Q: The target is a helix-turn-helix protein from Bacteroides: MKGYERATKEEIYDRLRIEANCHAQIERIIHLRHLCNLNLEEAADVTNLSISTLSRYENEVTKCSVQSLITICYHYQKYLHKRHIPFDRSLFLIDMNTFDN

The starting design is a 93-residue minibinder: SETIDELLERVLEVFGMSEEELDELEEEIEADAAKLSLEEKFRLIGIAFEVVRNVLDDDPRAARIKASLSRKDQLFVLFRIRRRIRRIQRRSQ

The predicted pose of the binder on its target:
């Protein structure tokens, strides 16, 4: 029974680590929206999403795929670039090892 | 499987909070979170993971880590831990 209990705990650790990284990416897109100085309605137009969809992603009601995250980040980066707003390029990197420590 | 169902209850016990109290504070927690830098959020998310790991191991470091945080940071961490646990519990991912 010890092997079963340990495997269960390690499975939980892995799931929590994955969820923490996913959550970090949502915090990133929220941060980028604020850096752009956009409310959700304006951000929906910028990212070519409905307000409902963007809100659901930000509140983690709906799972946001990696493709969707990249697309959202691309549109925010393009928006900042067009308006000559300086930004740290690292804000757009997806780092799957953020919580490895 | 049943370990994850018990985990939230054990974490809430470490923080001395009920789910009802946390629900009542949601708007304030999110407003305070909006003021944090991305680096601060990442640090706190990492701490959230560390707290849960120590709770799973029945390690008293969970309580010490929690005690080292300001009240605002404790609420941020706890709210994020609950959200993560609930997502793991759901089948429709």
């Amino acid at each position: 029974m010890k092997g079963y209990e340990r495997a269960t705990k390690e499975e939980i650790y892995d799931r929590l680590r994955i969820e923490a990284n996913c959550h970090a990416q949502i915090e990133r897109i929220i941060h980028l929206r604020h850096l752009c100085n956009l409310n959700l309605e304006e951000a929906a137009d910028v990212t070519n999403l409905s307000i409902s969809t963007l809100s659901r992603y930000e509140n983690e009601v709906t799972k946001c795929s990696v493709q969707s995250l990249i697309t959202i980040c691309y549109h925010y980066q393009k928006y900042l670039h067009k308006r000559h707003i300086p930004f740290d390029r690292s804000l757009f990197l997806i780092d799957m090892n953020t919580f490895d420590n | 499987s049943e370990t994850i169902d018990e985990l939230l209850e054990r974490v809430l016990e470490v923080f001395g909070m009920s789910e009802e109290e946390l629900d009542e504070l949601e708007e304030e927690i999110e407003a305070d979170a909006a003021k944090l830098s991305l680096e601060e959020k990442f640090r706190l998310i990492g701490i959230a993971f560390e707290v849960v790991r120590n709770v799973l191991d029945d390690d008293p470091r969970a309580a010490r880590i929690k005690a080292s945080l300001s009240r605002k940071d404790q609420l941020f961490v706890l709210f994020r831990i609950r959200r993560r646990i609930r997502r793991i519990q759901r089948r429709s991912q």

Where do they meet?

A: Binder helix 3 lies along a helical face of the target, from Ile12 and Tyr13 past Leu16 and Ala24 to His31. Helix 5 brings arginines to the target's Glu19, Glu27 and Glu60. All structures and binding effects here are computed, and none has been tested experimentally.

Q: Binder Phe42 rests on target Ala24 and Arg28, and Leu56 on target Ile12 and Tyr13. Does changing Phe42 to Thr and Leu56 to Tyr leave the target bound more firmly?

A: No, less firmly, the prediction says. The mutant has no reliable placement, so contacts cannot show which substitution is responsible.

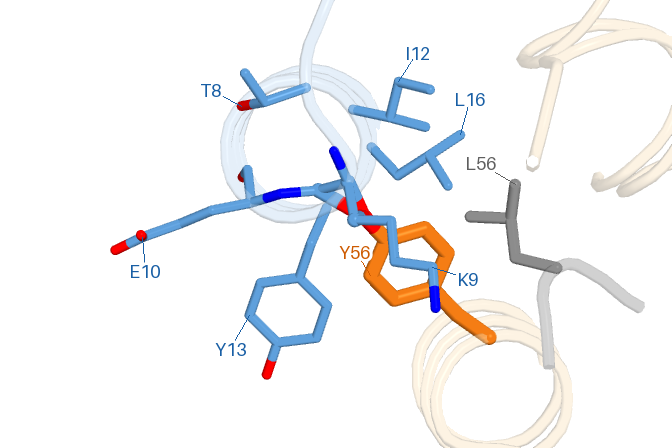
Leu56 to Tyr near target Lys9, Ile12 and Tyr13, with the old side chain gray, the new one orange and target residues blue. Each close-up shows one of several predicted models, with close polar atoms joined by dashes; only those that persist from model to model count as bonds in the text.

Q: Binder Asp57 hydrogen-bonds to target Tyr13. Is binding gained or reduced with Asp57 to Lys plus Leu56 to Tyr?

A: Predicted binding is reduced, and the placement is again uncertain. Tyrosine may fit poorly at position 56, though neither mutant isolates it.

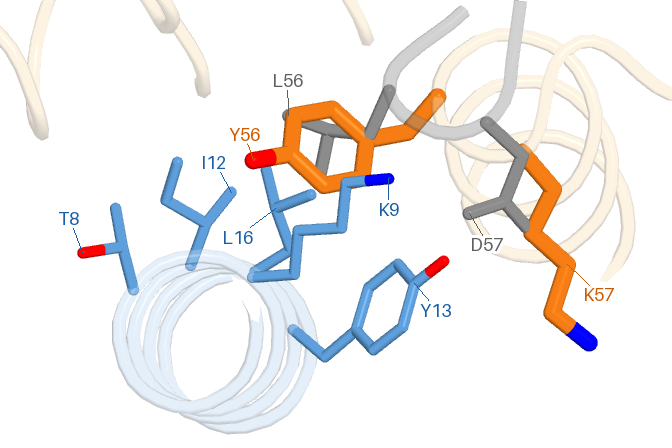
Leu56 to Tyr and Asp57 to Lys near target Lys9, Ile12 and Tyr13.

Q: Binder Ser1 has no lasting contact. Is binding lost with Ser1 to Pro and Asp57 to Ser?

A: Yes, it is expected to decline, with no dependable bound arrangement. Losing the aspartate's bond to target Tyr13 is one possible cause.

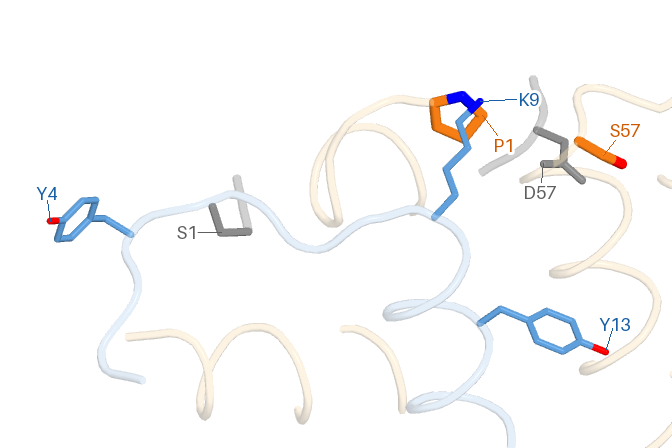
Asp57 to Ser and Ser1 to Pro, with target Tyr4, Lys9 and Tyr13.

Q: Binder Arg87 forms a salt bridge with target Glu19 and bonds to the Glu60 backbone. Does Arg87 to Val, with Phe42 to Arg, give a firmer hold?

A: No, a looser one is predicted, and the starting design remains the parent sequence. The geometry is unresolved, although valine cannot supply either of those polar bonds.

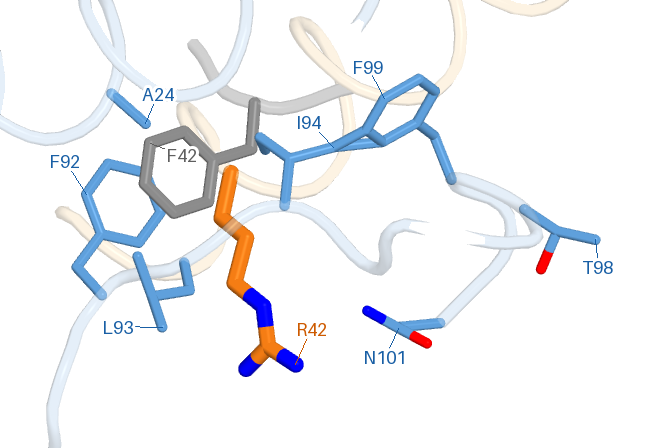
Phe42 to Arg near target Ala24, Thr98 and Phe99.

Q: Binder Glu2, in the N-terminal loop, has no consistent partner. Is binding gained or reduced with Glu2 to Ile?

A: Gained, by a large predicted margin, and this becomes the parent sequence. Ile2 settles against target Ile12, and its backbone bonds to that of target Ala7. The binder shifts, bringing its Ser1 and Thr3 against target Arg6. A nonpolar side chain probably helps seat this end along the target's N-terminal loop.

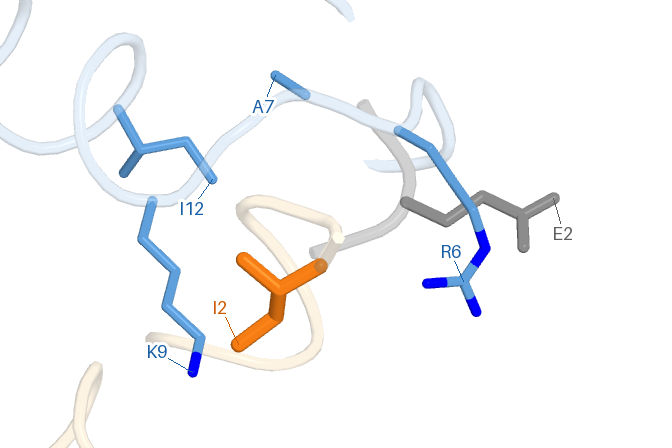
Glu2 to Ile near target Arg6, Ala7 and Ile12, with the old binder laid onto the new pose.

Q: Binder Phe42 now also reaches target Thr98 and Phe99, while Arg84 meets target Glu19, Ala20, His23 and Glu60. Is binding lost with Phe42 to Ser and Arg84 to Thr?

A: No, it's preserved in the model, and the parent sequence stays. Ser42 loses contact, but Thr84 lies against target Leu16 and Glu19. Binder Arg87 takes over the salt bridge to target Glu60, which may compensate.

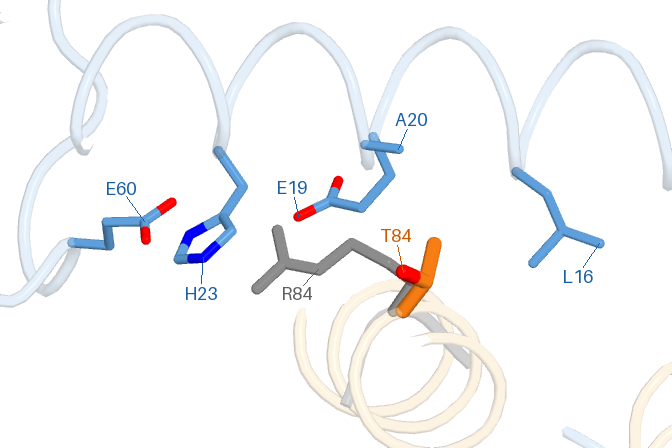
Arg84 to Thr among target Leu16, Glu19, His23 and Glu60.

Q: Binder Glu6, in helix 1, pairs with target Arg6. Is the target held more firmly with Glu6 to Met?

A: No, far less firmly, by prediction. Met6 finds no stable partner, and the backbone bonds from binder Ser1 and Ile2 disappear. The salt bridge likely anchors this whole segment.

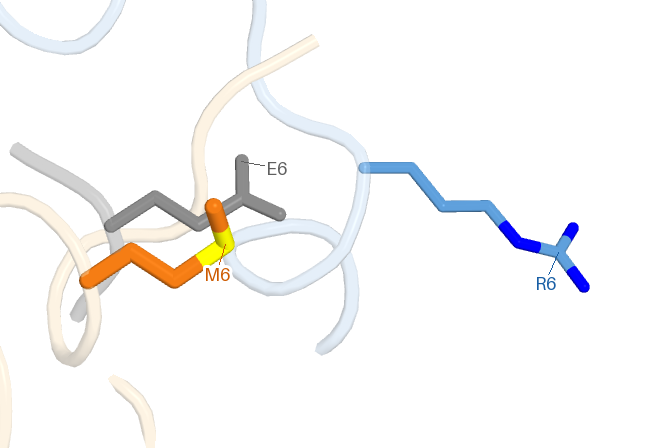
Glu6 to Met beside target Arg6.

Q: Binder Thr3 follows the target loop from Gly3 to Arg6, and Gln89 touches target Gly3. Is binding gained or reduced with Thr3 to Gln and Gln89 to Lys?

A: Sharply reduced, in the model. Gln3 only grazes target Glu5, Thr8 and Ile12, Lys89 loses contact, and binder Ile4 leaves target Met1 and Gly3. Either substitution could be unseating the loop.

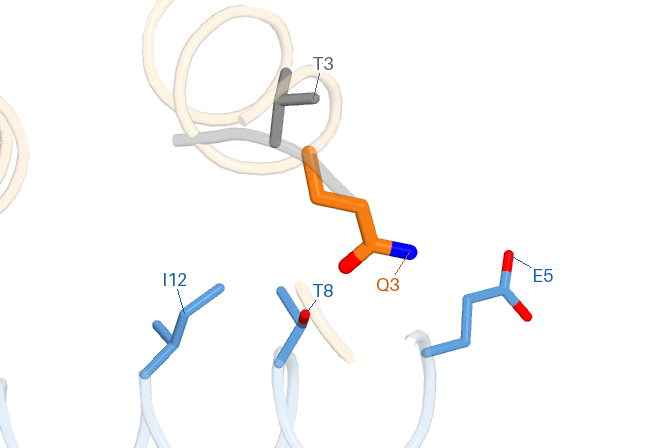
Thr3 to Gln near target Glu5, Thr8 and Ile12, with the old binder laid onto the new pose.

Q: Binder Ile4 touches target Met1 and Gly3, and Arg80, in helix 5, pairs with target Glu27. Is binding lost with Ile4 to Leu and Arg80 to Phe?

A: No, a gain is predicted, and both join the parent sequence. Leu4 keeps those contacts and adds target Ile12, while Phe80 covers target Ala20 and His23. Added nonpolar contact may outweigh the lost salt bridge, but the credit cannot be divided.

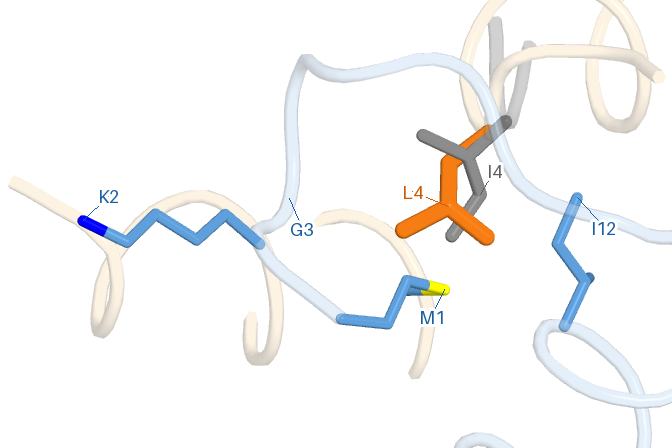
Ile4 to Leu near target Met1, Gly3 and Ile12.

Q: Binder Gly46, in helix 3, just brushes target Phe99. Does Gly46 to Ala tighten the hold?

A: No, the computed hold is about as firm, so glycine stays. Alanine also only brushes that ring, and its methyl group apparently adds little.

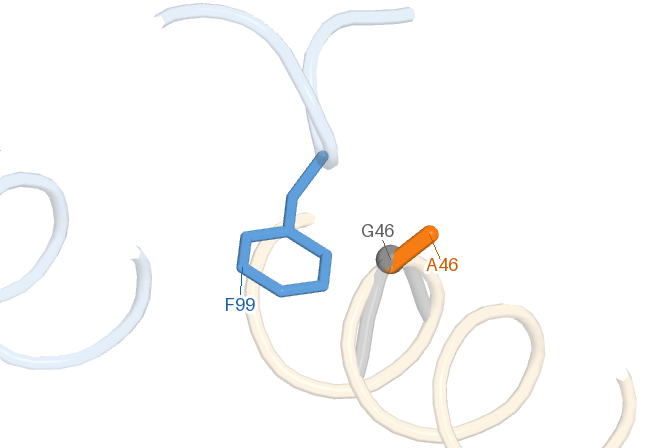
Gly46 to Ala beside target Phe99.

Q: Binder Phe42 still sits by target Ala24 and Phe99, and Arg87 by target Glu19 and Glu60. Is binding gained or reduced with Phe42 to Gln and Arg87 to Tyr?

A: Reduced, as modelled. Tyr87 touches both glutamates without arginine's polar bonds, and Gln42 hardly reaches target Thr98. Binder Leu38 and Lys41 also lose packing against target Glu27, suggesting that this end of helix 3 loosens.

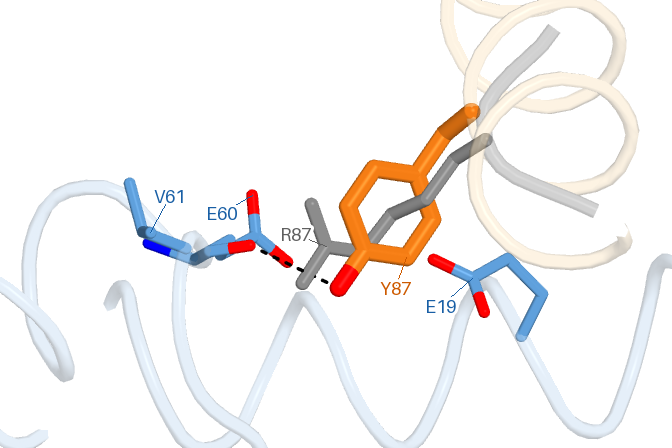
Arg87 to Tyr near target Glu19, Glu60 and Val61.

Q: Binder Ser1 hydrogen-bonds to target Arg6, and Leu38 leans on target Glu27 and His31. Is binding lost with Ser1 to Glu and Leu38 to Ser?

A: Yes, predicted binding declines. Glu1 keeps only the backbone bond to target Arg6, while touching Ala7 and Thr8. Ser38 bonds to target His31 but misses Glu27, so a small polar group may be a poor exchange for leucine's bulk.

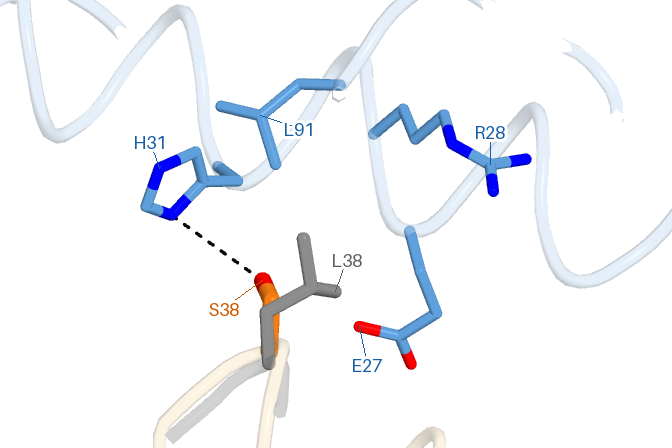
Leu38 to Ser near target Glu27, Arg28 and His31.

Q: Binder Arg53 lies on target Tyr13 and pairs with Glu10, much as binder Arg87 pairs with target Glu19. Does changing both arginines to Lys bind the target more firmly?

A: No, just as firmly in the prediction, and neither is kept. Both salt bridges go, but Lys53 still meets target Tyr13, and Lys87 bonds to the target's Glu60 backbone. Those two bridges seem dispensable.

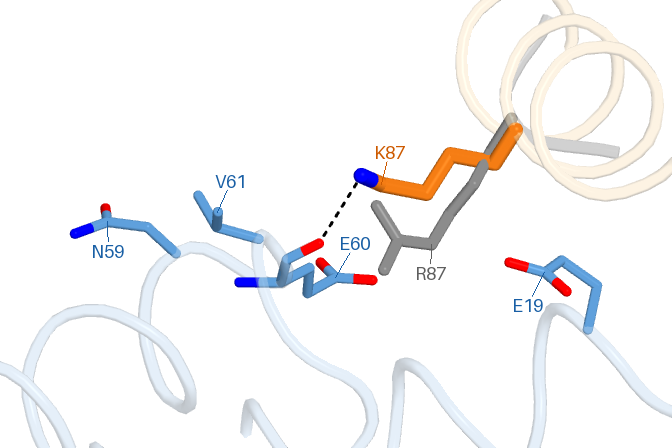
Arg87 to Lys near target Glu19 and Glu60.

Q: Binder Asp5 lightly touches target Tyr4, as Ile85 does target Leu16. Is binding gained or reduced with Asp5 to Val and Ile85 to Val?

A: Neither; it's computed as about unchanged, and the parent sequence stands. Val85 remains marginal. Val5 gains a backbone bond to target Gly3 while binder Gln89 loses its own bond there, perhaps an even trade.

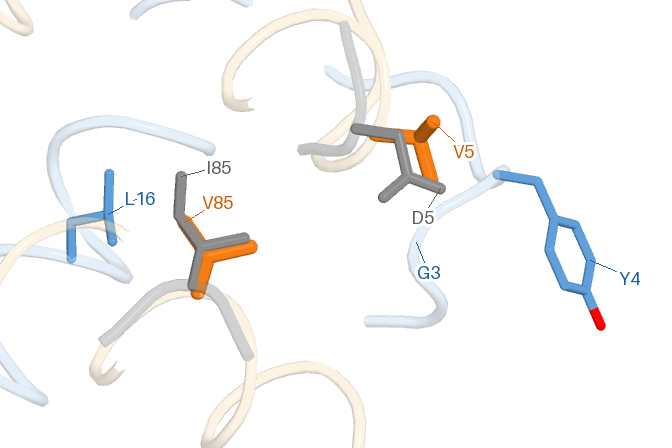
Asp5 to Val and Ile85 to Val, with target Gly3, Tyr4 and Leu16.

Q: Returning to binder Ser1 at target Arg6 and binder Phe42 at target Ala24 and Arg28, is binding lost with Ser1 to Glu and Phe42 to Asn?

A: Yes, a decline is expected. Glu1 again gives up a hydrogen bond, and Asn42 retains only target Thr98 and Phe99. Lost packing may contribute, though the earlier Ser42 mutant manages without it.

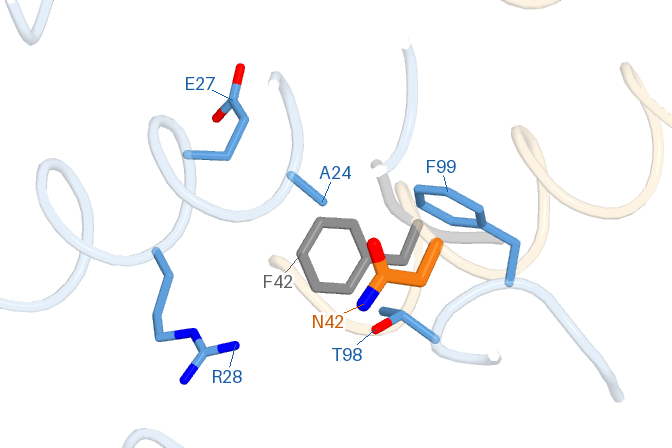
Phe42 to Asn among target Ala24, Arg28, Thr98 and Phe99.

Q: Binder Ile88, in helix 5, nestles against target Arg15, Leu16 and Glu19. Is the hold firmer with Ile88 to Val?

A: No, it's modelled as equally firm, so isoleucine stays. Valine reaches the same residues and adds a backbone bond to target Met1. A slightly smaller branched side chain seems sufficient.

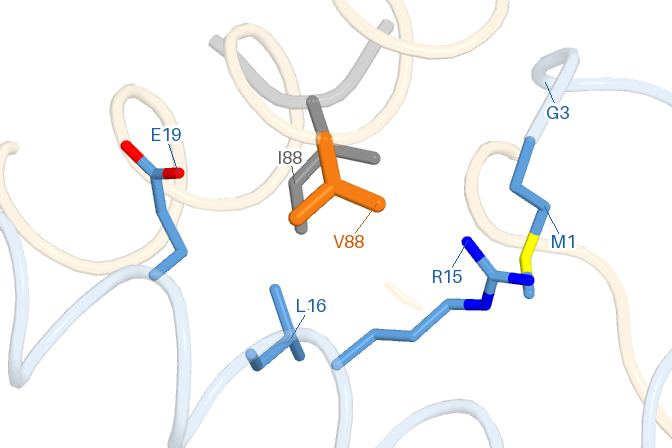
Ile88 to Val near target Met1, Arg15, Leu16 and Glu19.

Q: Binder Leu7 skims target Ile12 and Leu16, while Gln89 bonds to the target's Gly3 backbone and touches Tyr4. Is binding gained or reduced with Leu7 to Arg and Gln89 to Ile?

A: Greatly reduced, by prediction. Arg7 lies against target Lys9, Ile89 scarcely meets target Gly3, and binder Ile2 leaves target Ile12. A charge beside that nonpolar patch could be disruptive, as could losing glutamine's fit against the loop.

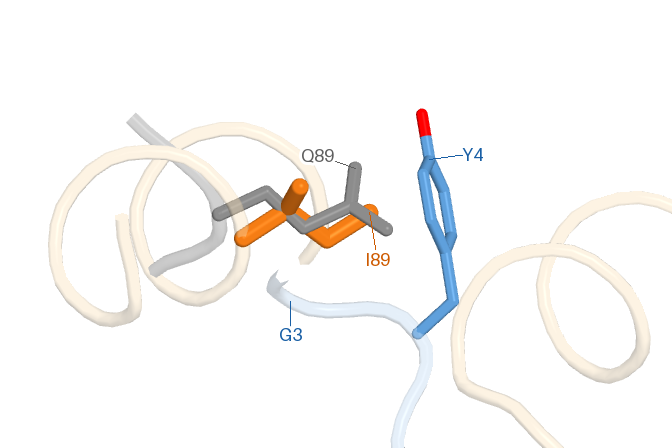
Gln89 to Ile near target Gly3 and Tyr4.

Q: Binder Phe49, in helix 3, spans target Tyr13, Leu16, Arg17, Ala20 and Phe99, and Ile85 is at the edge of target Leu16. Is binding lost with Phe49 to Met and Ile85 to Trp?

A: No, it's predicted to improve, and both are kept. Met49 retains all those partners except Phe99, and Trp85 remains peripheral. Binder Thr3 regains contacts with the target loop, possibly through a small repositioning, but the local contacts don't explain the gain.

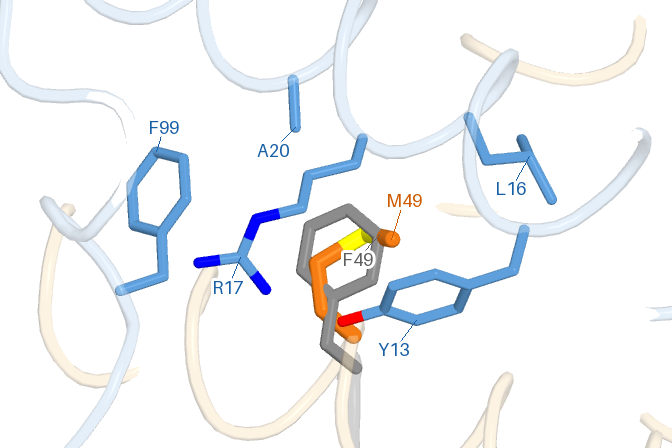
Phe49 to Met among target Tyr13, Leu16, Arg17, Ala20 and Phe99.

Q: Which design ranks highest overall?

A: That mutant, with far better predicted binding than the start. It carries Glu2 to Ile, Ile4 to Leu, Phe49 to Met, Arg80 to Phe and Ile85 to Trp: SITLDELLERVLEVFGMSEEELDELEEEIEADAAKLSLEEKFRLIGIAMEVVRNVLDDDPRAARIKASLSRKDQLFVLFFIRRRWRRIQRRSQ

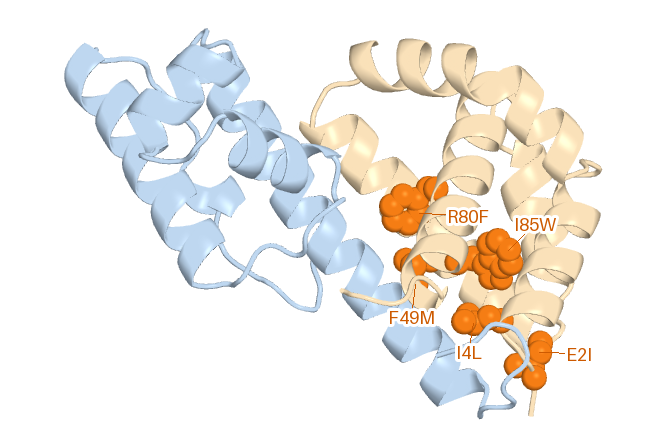
The final complex, with the target pale blue, the binder pale orange and side chains that differ from the start as orange spheres.

Q: What does this target want from a binder?

A: The predictions favor a binder N-terminus laid along the target's N-terminal loop and held by backbone hydrogen bonds. The clearest evidence is for nonpolar Ile at binder position 2 and for acidic Glu6 facing target Arg6. Binder Thr3, Leu4 and Gln89 line the same loop.

On the target's helical face, they favor nonpolar side chains at binder positions 38, 49, 56, 80 and 88, and probably 42, although most of that evidence comes from paired substitutions. Binder Lys41, Arg84 and Arg87 complement the target's glutamates, with lysine tolerated at 87 and threonine at 84 in the mutants that carry them.

Above all, the predictions argue against disturbing the loop contact: removing binder Glu6's charge, or replacing Gln89 alongside Thr3 to Gln or Leu7 to Arg, brings the largest expected losses.